Client: What surface does my nanobody cover on its target, the NIF system FeS cluster assembly NifU N-terminal domain-containing protein from Rhodospirillales?

Target: MIDNIYNKDVIRLAANISGLEQIDNACSRISLRSPLCGSSIEVAIVVKDTIITGYSQKITACALGQASASIMANAVKGKSRNNIITVRDQVKVMLNSGVINFEPDWIQLACLLPAREAKARHGAILLPFDAVLKAFGECENN

Starting nanobody: QVQLQESGGGLVQAGGSLRLSCAASGNIFSNNAMGWYRQAPGKEREFVAAIGASGLPGYADSVKGRFTISRDNAKNTVYLQMNSLKPEDTAVYYCASATNGYWGQGTQVTVSS

Backbone model:
């Protein structure tokens, strides 16, 4: 059971997190903390023509949160706010009901399905998505 | 250009089985999640199944228990075993990779009642 949650795909993603280099031209820099699990993330984004063109992150989380952040960093460039809302909602559906429905760019998120049984970890998994959406909102206000 | 190539579609009666294959290049297959999607006439393309690089599978609710996704890493190939087929499974089936959003050209599956 626990081995399924921290499977080889999760471990590989957590070990290979990208987007750690600081960017200087971000229109928004957001820090969020998950109140239930204590995980935190800082994201910085660049938005041009309603599309994310730059991304930077710092994540403090278990391997599940690190894998989620890794997937975000790999896929986020080229995405609109609505793209991120859609995938976040799909992650919530997967974690709550076991139903998987991801576009190909996000298909690696399916490796997090076993974490459905670890409700205390759901906040860490959603954190990169929530942070990007909050950051997107700040870019739109500027 | 190395591509994704689906095969194994066809016409089958309800209750029957088919096995789809998708051959992929090493650069889009290795260490990547692979997936199957389908599109029925007049409907949006929908997720069917995914498999992680380690072999961990995931399924849409509508196919869970009837379809099995698997992969052969030595052959850079992903499979979809489809059992207990229903007319509503009729669609063009597409193989996909997480890397750069590559899609295959699709293979037609038709399930007659």
């Amino acid at each position: 059971m626990i081995d399924n949650i921290y499977n080889k795909d999760v471990i590989r993603l957590a070990a290979n997190i990208s987007g750690l280099e600081q960017i200087d031209n971000a229109c928004s820099r957001i820090s969020l903390r998950s109140p239930l699990c204590g995980s935190s993330i800082e994201v910085a984004i660049v938005v041009k023509d309603t599309i994310i063109t730059g991304y930077s992150q710092k994540i403090t989380a278990c391997a599940l949160g690190q894998a989620s952040a890794s997937i975000m960093a790999n896929a986020v460039k080229g995405k609109s706010r609505n793209n991120i809302i859609t995938v976040r909602d799909q992650v919530k559906v997967m974690l709550n009901s076991g139903v998987i429905n991801f576009e190909p760019d996000w298909i690696q998120l399916a490796c997090l399905l076993p974490a459905r049984e670890a409700k205390a970890r759901h906040g860490a998994i959603l954190l990169p998505f929530d942070a990007v959406l909050k950051a997107f909102g700040e870019c739109e206000n500027n | 250009q190395v591509q994704l190539q689906e095969s194994g579609g066809g016409l089958v009666q309800a209750g029957g089985s088919l096995r789809l294959s998708c051959a992929a290049s090493g650069n889009i297959f290795s260490n990547n999640a692979m997936g199957w999607y389908r599109q029925a006439p007049g409907k949006e393309r929908e997720f069917v199944a995914a498999i992680g690089a380690s072999g961990l599978p995931g399924y849409a609710d509508s196919v869970k228990g009837r379809f099995t996704i698997s992969r052969d890493n030595a052959k850079n190939t992903v499979y979809l075993q489809m059992n207990s087929l229903k007319p509503e499974d009729t669609a063009v089936y597409y193989c996909a990779s997480a890397t750069n959003g590559y899609w295959g050209q699709g293979t037609q599956v038709t399930v007659s009642s």

Consultant: It covers a loop and helix spanning target Ile100 to Pro114, plus a helical patch at Lys8 and Asp9. Its framework meets the loop, while its CDR loops mainly face the helices. Numbering is sequential along each chain. All structures and effects here are computed predictions, untested by experiment.

Client: With the starting nanobody as the parent sequence, say whether p.Ser54Leu with p.Ala98Met raises binding.

Consultant: It doesn't; predicted binding falls sharply. In the parent sequence, CDR2 Ser54 hydrogen-bonds to target Asp9 and rests against Lys8, while CDR3 Ala98 meets target Gln108. The variant has no reliable pose. Leucine lacks serine's hydroxyl and methionine may crowd the helix, so either could be responsible.

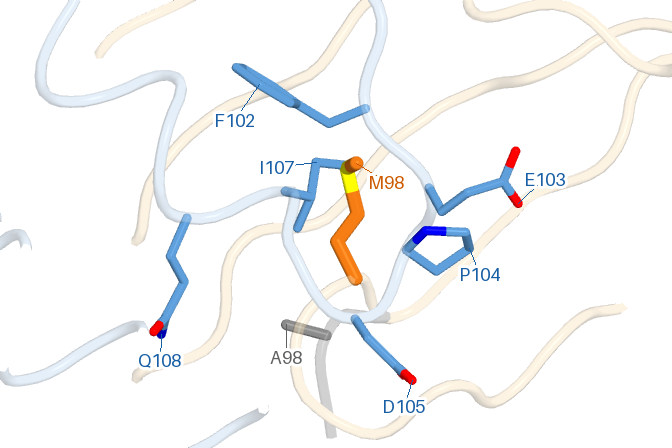
Substitution p.Ala98Met overlaid on the parent pose near target Ile107 and Gln108, with the old side chain gray, the new one orange and target residues blue. Only one of the repeated predictions is pictured each time, with dashes for its possible hydrogen bonds; only those that persist from model to model count as bonds in the text.

Client: Does p.Ser54Asn with p.Leu56Val compromise recognition?

Consultant: Yes, predicted recognition suffers. CDR2 Leu56 originally lies against target Cys111 and Pro114, but this design cannot be placed confidently. Valine may be too short to reach them, or asparagine may fit target Asp9 less well than serine.

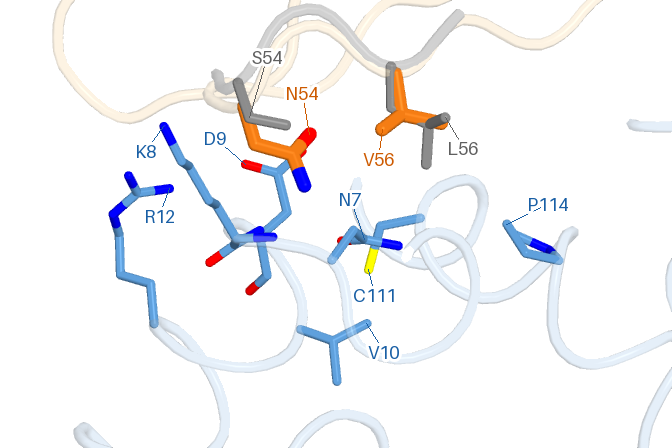
Substitutions p.Ser54Asn and p.Leu56Val overlaid on the parent pose near target Asp9, Cys111 and Pro114.

Client: How would binding shift with p.Met34Tyr and p.Gly35Phe?

Consultant: It is predicted to weaken greatly. Both original CDR1 residues only graze target Ile107, and the variant's contacts are uncertain. Two aromatic rings may overfill the interface or disturb the nanobody's fold.

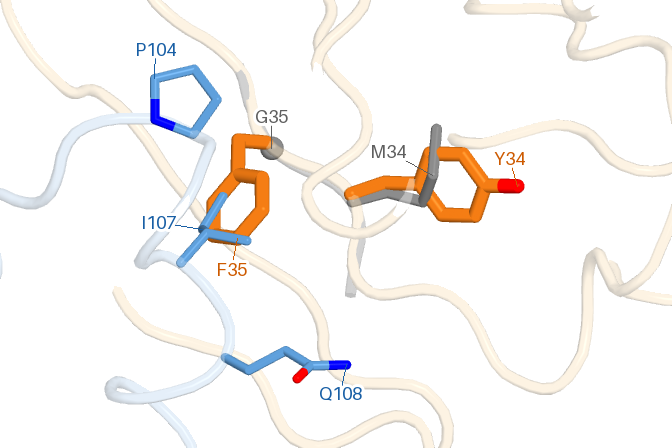
Substitutions p.Met34Tyr and p.Gly35Phe overlaid on the parent pose near target Ile107.

Client: After p.Ser97Gly and p.Gly101Leu, does binding go down?

Consultant: Yes, modelled binding drops steeply. In CDR3, Ser97 brushes target Pro104, and Gly101 brushes target Pro104 and Asp105. No dependable pose emerges afterward. Such light contacts explain little, though moving glycines might reshape the loop.

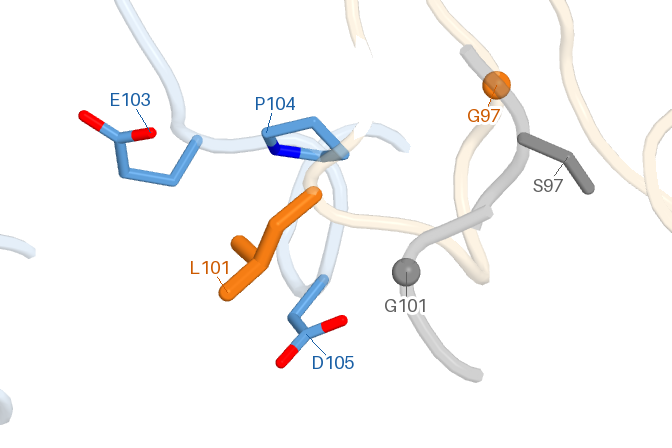
Substitutions p.Ser97Gly and p.Gly101Leu near target Pro104 and Asp105.

Client: Where does p.Asn31Gln with p.Ala98Val land relative to the parent sequence?

Consultant: Far below it in the predictions. CDR1 Asn31 starts at the fringe of target Arg12 and Gln108, while binder Ala98 sits against that glutamine. The new arrangement is unresolved. Branched valine may fit poorly, but its effect is not isolated.

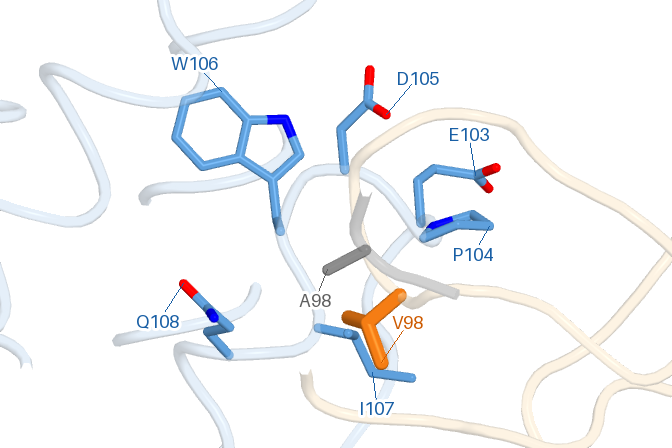
Substitution p.Ala98Val overlaid on the parent pose near target Ile107 and Gln108.

Client: Say whether p.Gly35Val alone raises binding.

Consultant: It doesn't; computed binding is much lower. Binder Gly35 just reaches target Ile107, and valine leaves no trustworthy pose. Together with the phenylalanine design, this suggests little room for a side chain here.

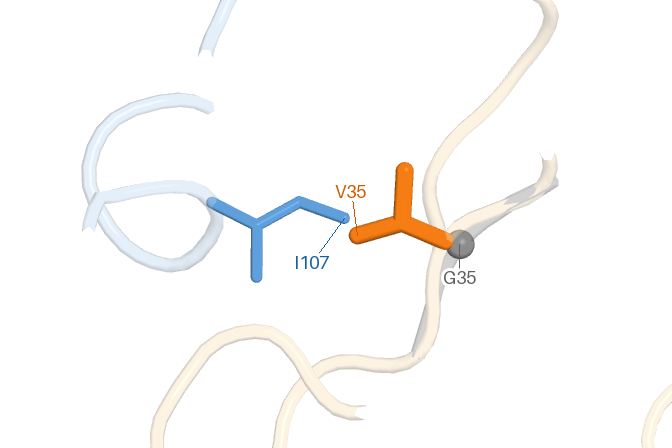
Substitution p.Gly35Val overlaid on the parent pose beside target Ile107.

Client: Does p.Ala33Gly compromise recognition?

Consultant: No, predicted recognition is about the same. CDR1 Ala33 nestles against target Ile107 and Gln108, whereas glycine only skims them, and binder Tyr37 stops packing against target Phe102. The methyl group seems dispensable, but the parent sequence stays unchanged.

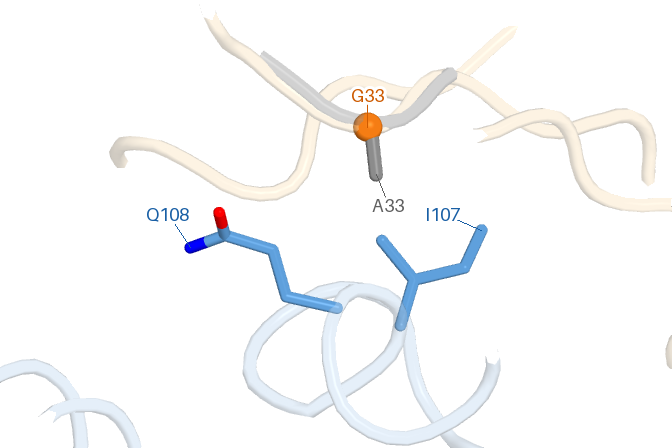
Substitution p.Ala33Gly beside target Ile107 and Gln108.

Client: How would binding shift with p.Ala50Glu and p.Leu56Ile?

Consultant: It is expected to weaken severely. CDR2 Ala50 originally contacts target Ile107, and binder Leu56 covers target Cys111 and Pro114. The variant's placement is uncertain. Burying a charge against isoleucine is plausibly costly, although the altered branching at binder position 56 may contribute.

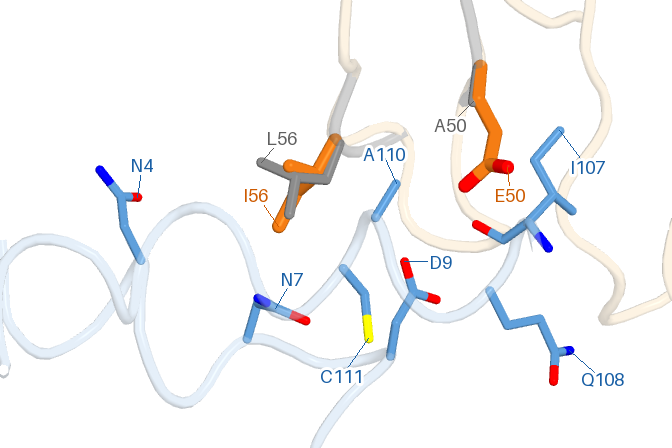
Substitutions p.Ala50Glu and p.Leu56Ile overlaid on the parent pose near target Ile107 and Cys111.

Client: After p.Ala53Pro and p.Ala98Ser, does binding go down?

Consultant: No, predicted binding rises greatly, and this design becomes the parent sequence. CDR2 Ala53's backbone hydrogen bond to target Asp9 gives way to light proline contacts with Asp9 and Arg12. Binder residue 98 shifts from target Gln108 to Ile107, while binder Tyr37 loses its packing against target Phe102 and Ile107. These contacts don't explain the gain. Proline may stiffen CDR2 usefully, but neither substitution is assessed alone.

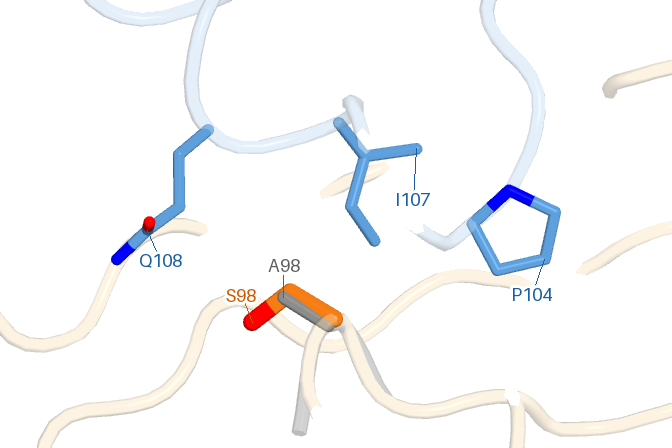
Substitution p.Ala98Ser near target Pro104, Ile107 and Gln108.

Client: Where does p.Leu56Arg with p.Ser98Tyr land relative to this parent sequence?

Consultant: Far below it, as modelled. Binder Leu56 and Ser98 rest on target Cys111 and Ile107, respectively, and their replacements yield no convincing pose. Arginine brings charge to a largely nonpolar contact, and tyrosine may be too bulky.

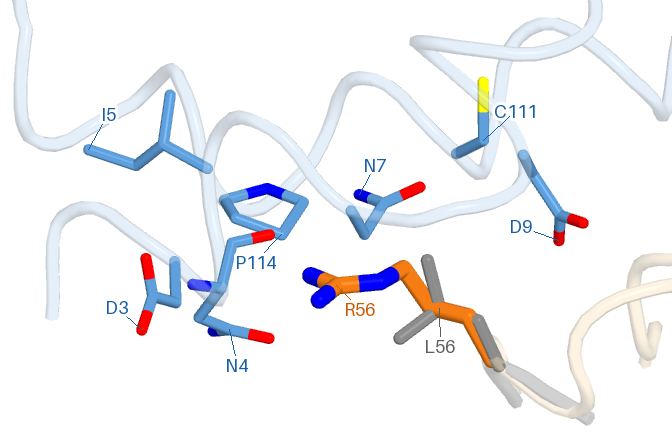
Substitution p.Leu56Arg overlaid on the parent pose near target Asn7, Cys111 and Pro114.

Client: Say whether p.Gly52Glu with p.Ser98Glu raises binding.

Consultant: It doesn't; predicted binding is far weaker. CDR2 Gly52 lies just within reach of target Asp9, and binder Ser98 meets target Ile107. The new contacts are unknown, but one glutamate could repel the aspartate while the other presses charge against a hydrophobic side chain.

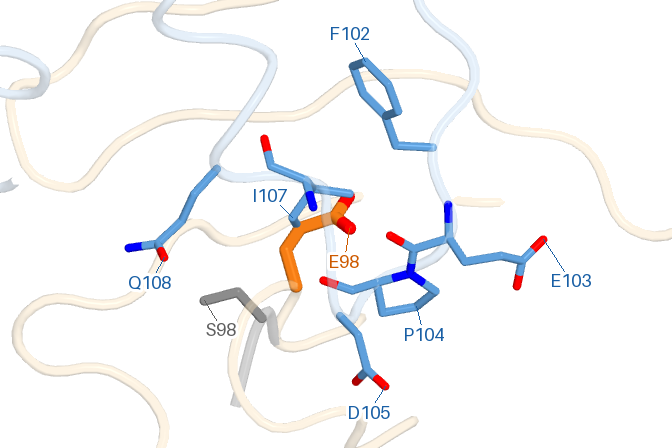
Substitution p.Ser98Glu overlaid on the parent pose near target Asp105 and Ile107.

Client: Does p.Ala33Val with p.Leu56Phe compromise recognition?

Consultant: Yes, severely in the prediction. Binder Val33 keeps alanine's contacts with target Ile107 and Gln108, while binder residue 56 trades target Cys111 for Pro114. Framework Tyr37 regains target Phe102 and Ile107. Framework Phe47 also reaches that isoleucine, but binder Ser98 loses it. The added packing leaves the loss unexplained, though the larger side chains may strain the fit.

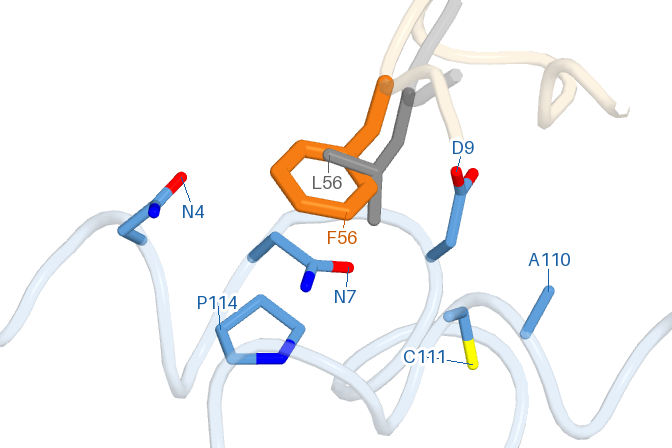
Substitution p.Leu56Phe near target Cys111 and Pro114.

Client: How would binding shift with p.Ala50Ile and p.Ser54Lys?

Consultant: It is predicted to weaken drastically. In this parent sequence, binder Ala50 grazes target Ile107, and binder Ser54 still hydrogen-bonds to target Asp9. The variant has no reliable placement. Isoleucine may crowd its site, while lysine removes the hydroxyl and brings positive charge near target Lys8 and Arg12.

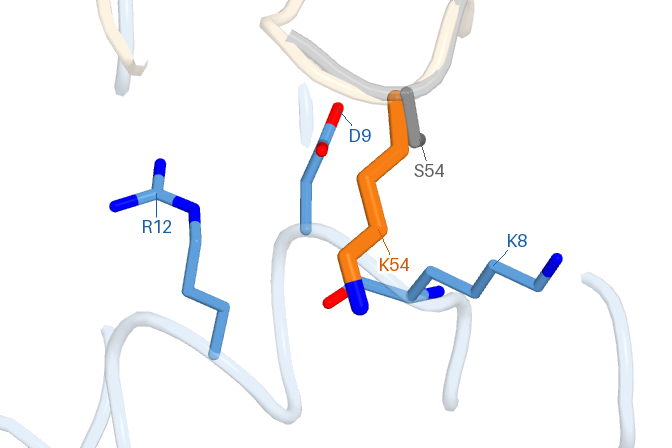
Substitution p.Ser54Lys overlaid on the parent pose near target Lys8, Asp9 and Arg12.

Client: After p.Gly52Met, does binding go down?

Consultant: No, computed binding goes up, making this the parent sequence. Where glycine hardly reaches target Asp9, methionine lies against Asp9, Gln108 and Cys111. This lone substitution earns the credit, probably by filling a gap between the helices with a flexible side chain that, unlike glutamate, is uncharged.

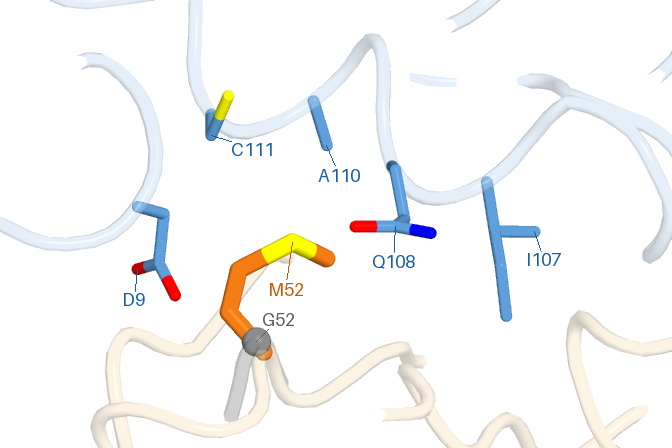
Substitution p.Gly52Met among target Asp9, Gln108 and Cys111.

Client: Where does p.Gly58Tyr with p.Ser98Asn land relative to that parent sequence?

Consultant: Above it in predicted binding, so both are kept. CDR2 Gly58 merely brushes target Ile100, whereas tyrosine spreads across Ile100, Ala110, Cys111 and Leu113. Binder residue 98 moves from target Ile107 to Gln108, and binder Leu56 from target Cys111 to Asn7. An aromatic ring plausibly suits that hydrophobic patch, though asparagine may share the credit.

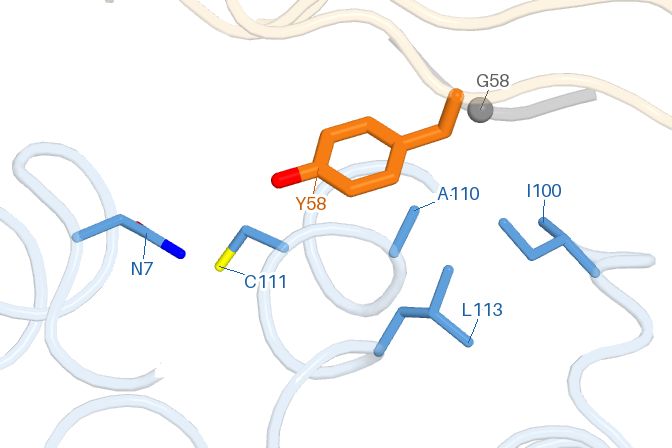
Substitution p.Gly58Tyr near target Ile100, Ala110, Cys111 and Leu113.

Client: Which design is best overall?

Consultant: That one, carrying p.Gly52Met, p.Ala53Pro, p.Gly58Tyr and p.Ala98Asn relative to the start. Its predicted binding is far better than the starting nanobody's, and its interface is modelled confidently.

Final nanobody: QVQLQESGGGLVQAGGSLRLSCAASGNIFSNNAMGWYRQAPGKEREFVAAIMPSGLPYYADSVKGRFTISRDNAKNTVYLQMNSLKPEDTAVYYCASNTNGYWGQGTQVTVSS

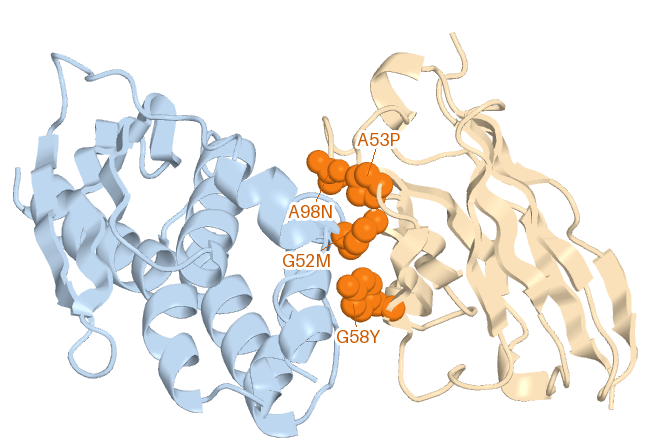
The final complex, with the target pale blue, the binder pale orange and side chains differing from the start as orange spheres.

Client: What does this target want from a binder?

Consultant: The predictions favor nonpolar cover over target Ile100, Pro104 and Ile107, supplied by binder Tyr37, Phe47, Ala50, Ala96 and Trp103. They retain hydrogen bonds from binder Tyr37 to the target's Phe102 backbone and from binder Ser54 to target Asp9. In CDR2, they favor flexible, uncharged Met52 between the helices. Binder Pro53 against target Arg12, aromatic Tyr58 on the hydrophobic patch and a small polar residue at binder position 98 also fare well, although that evidence comes from paired substitutions.

The clearest thing to avoid is bulk at binder Gly35. With less certainty about individual causes, the predictions also disfavor replacing binder Ser54 or Leu56, enlarging Ala50, putting glutamate at 52, moving the CDR3 glycine, or placing valine, a large side chain or an acidic one at 98.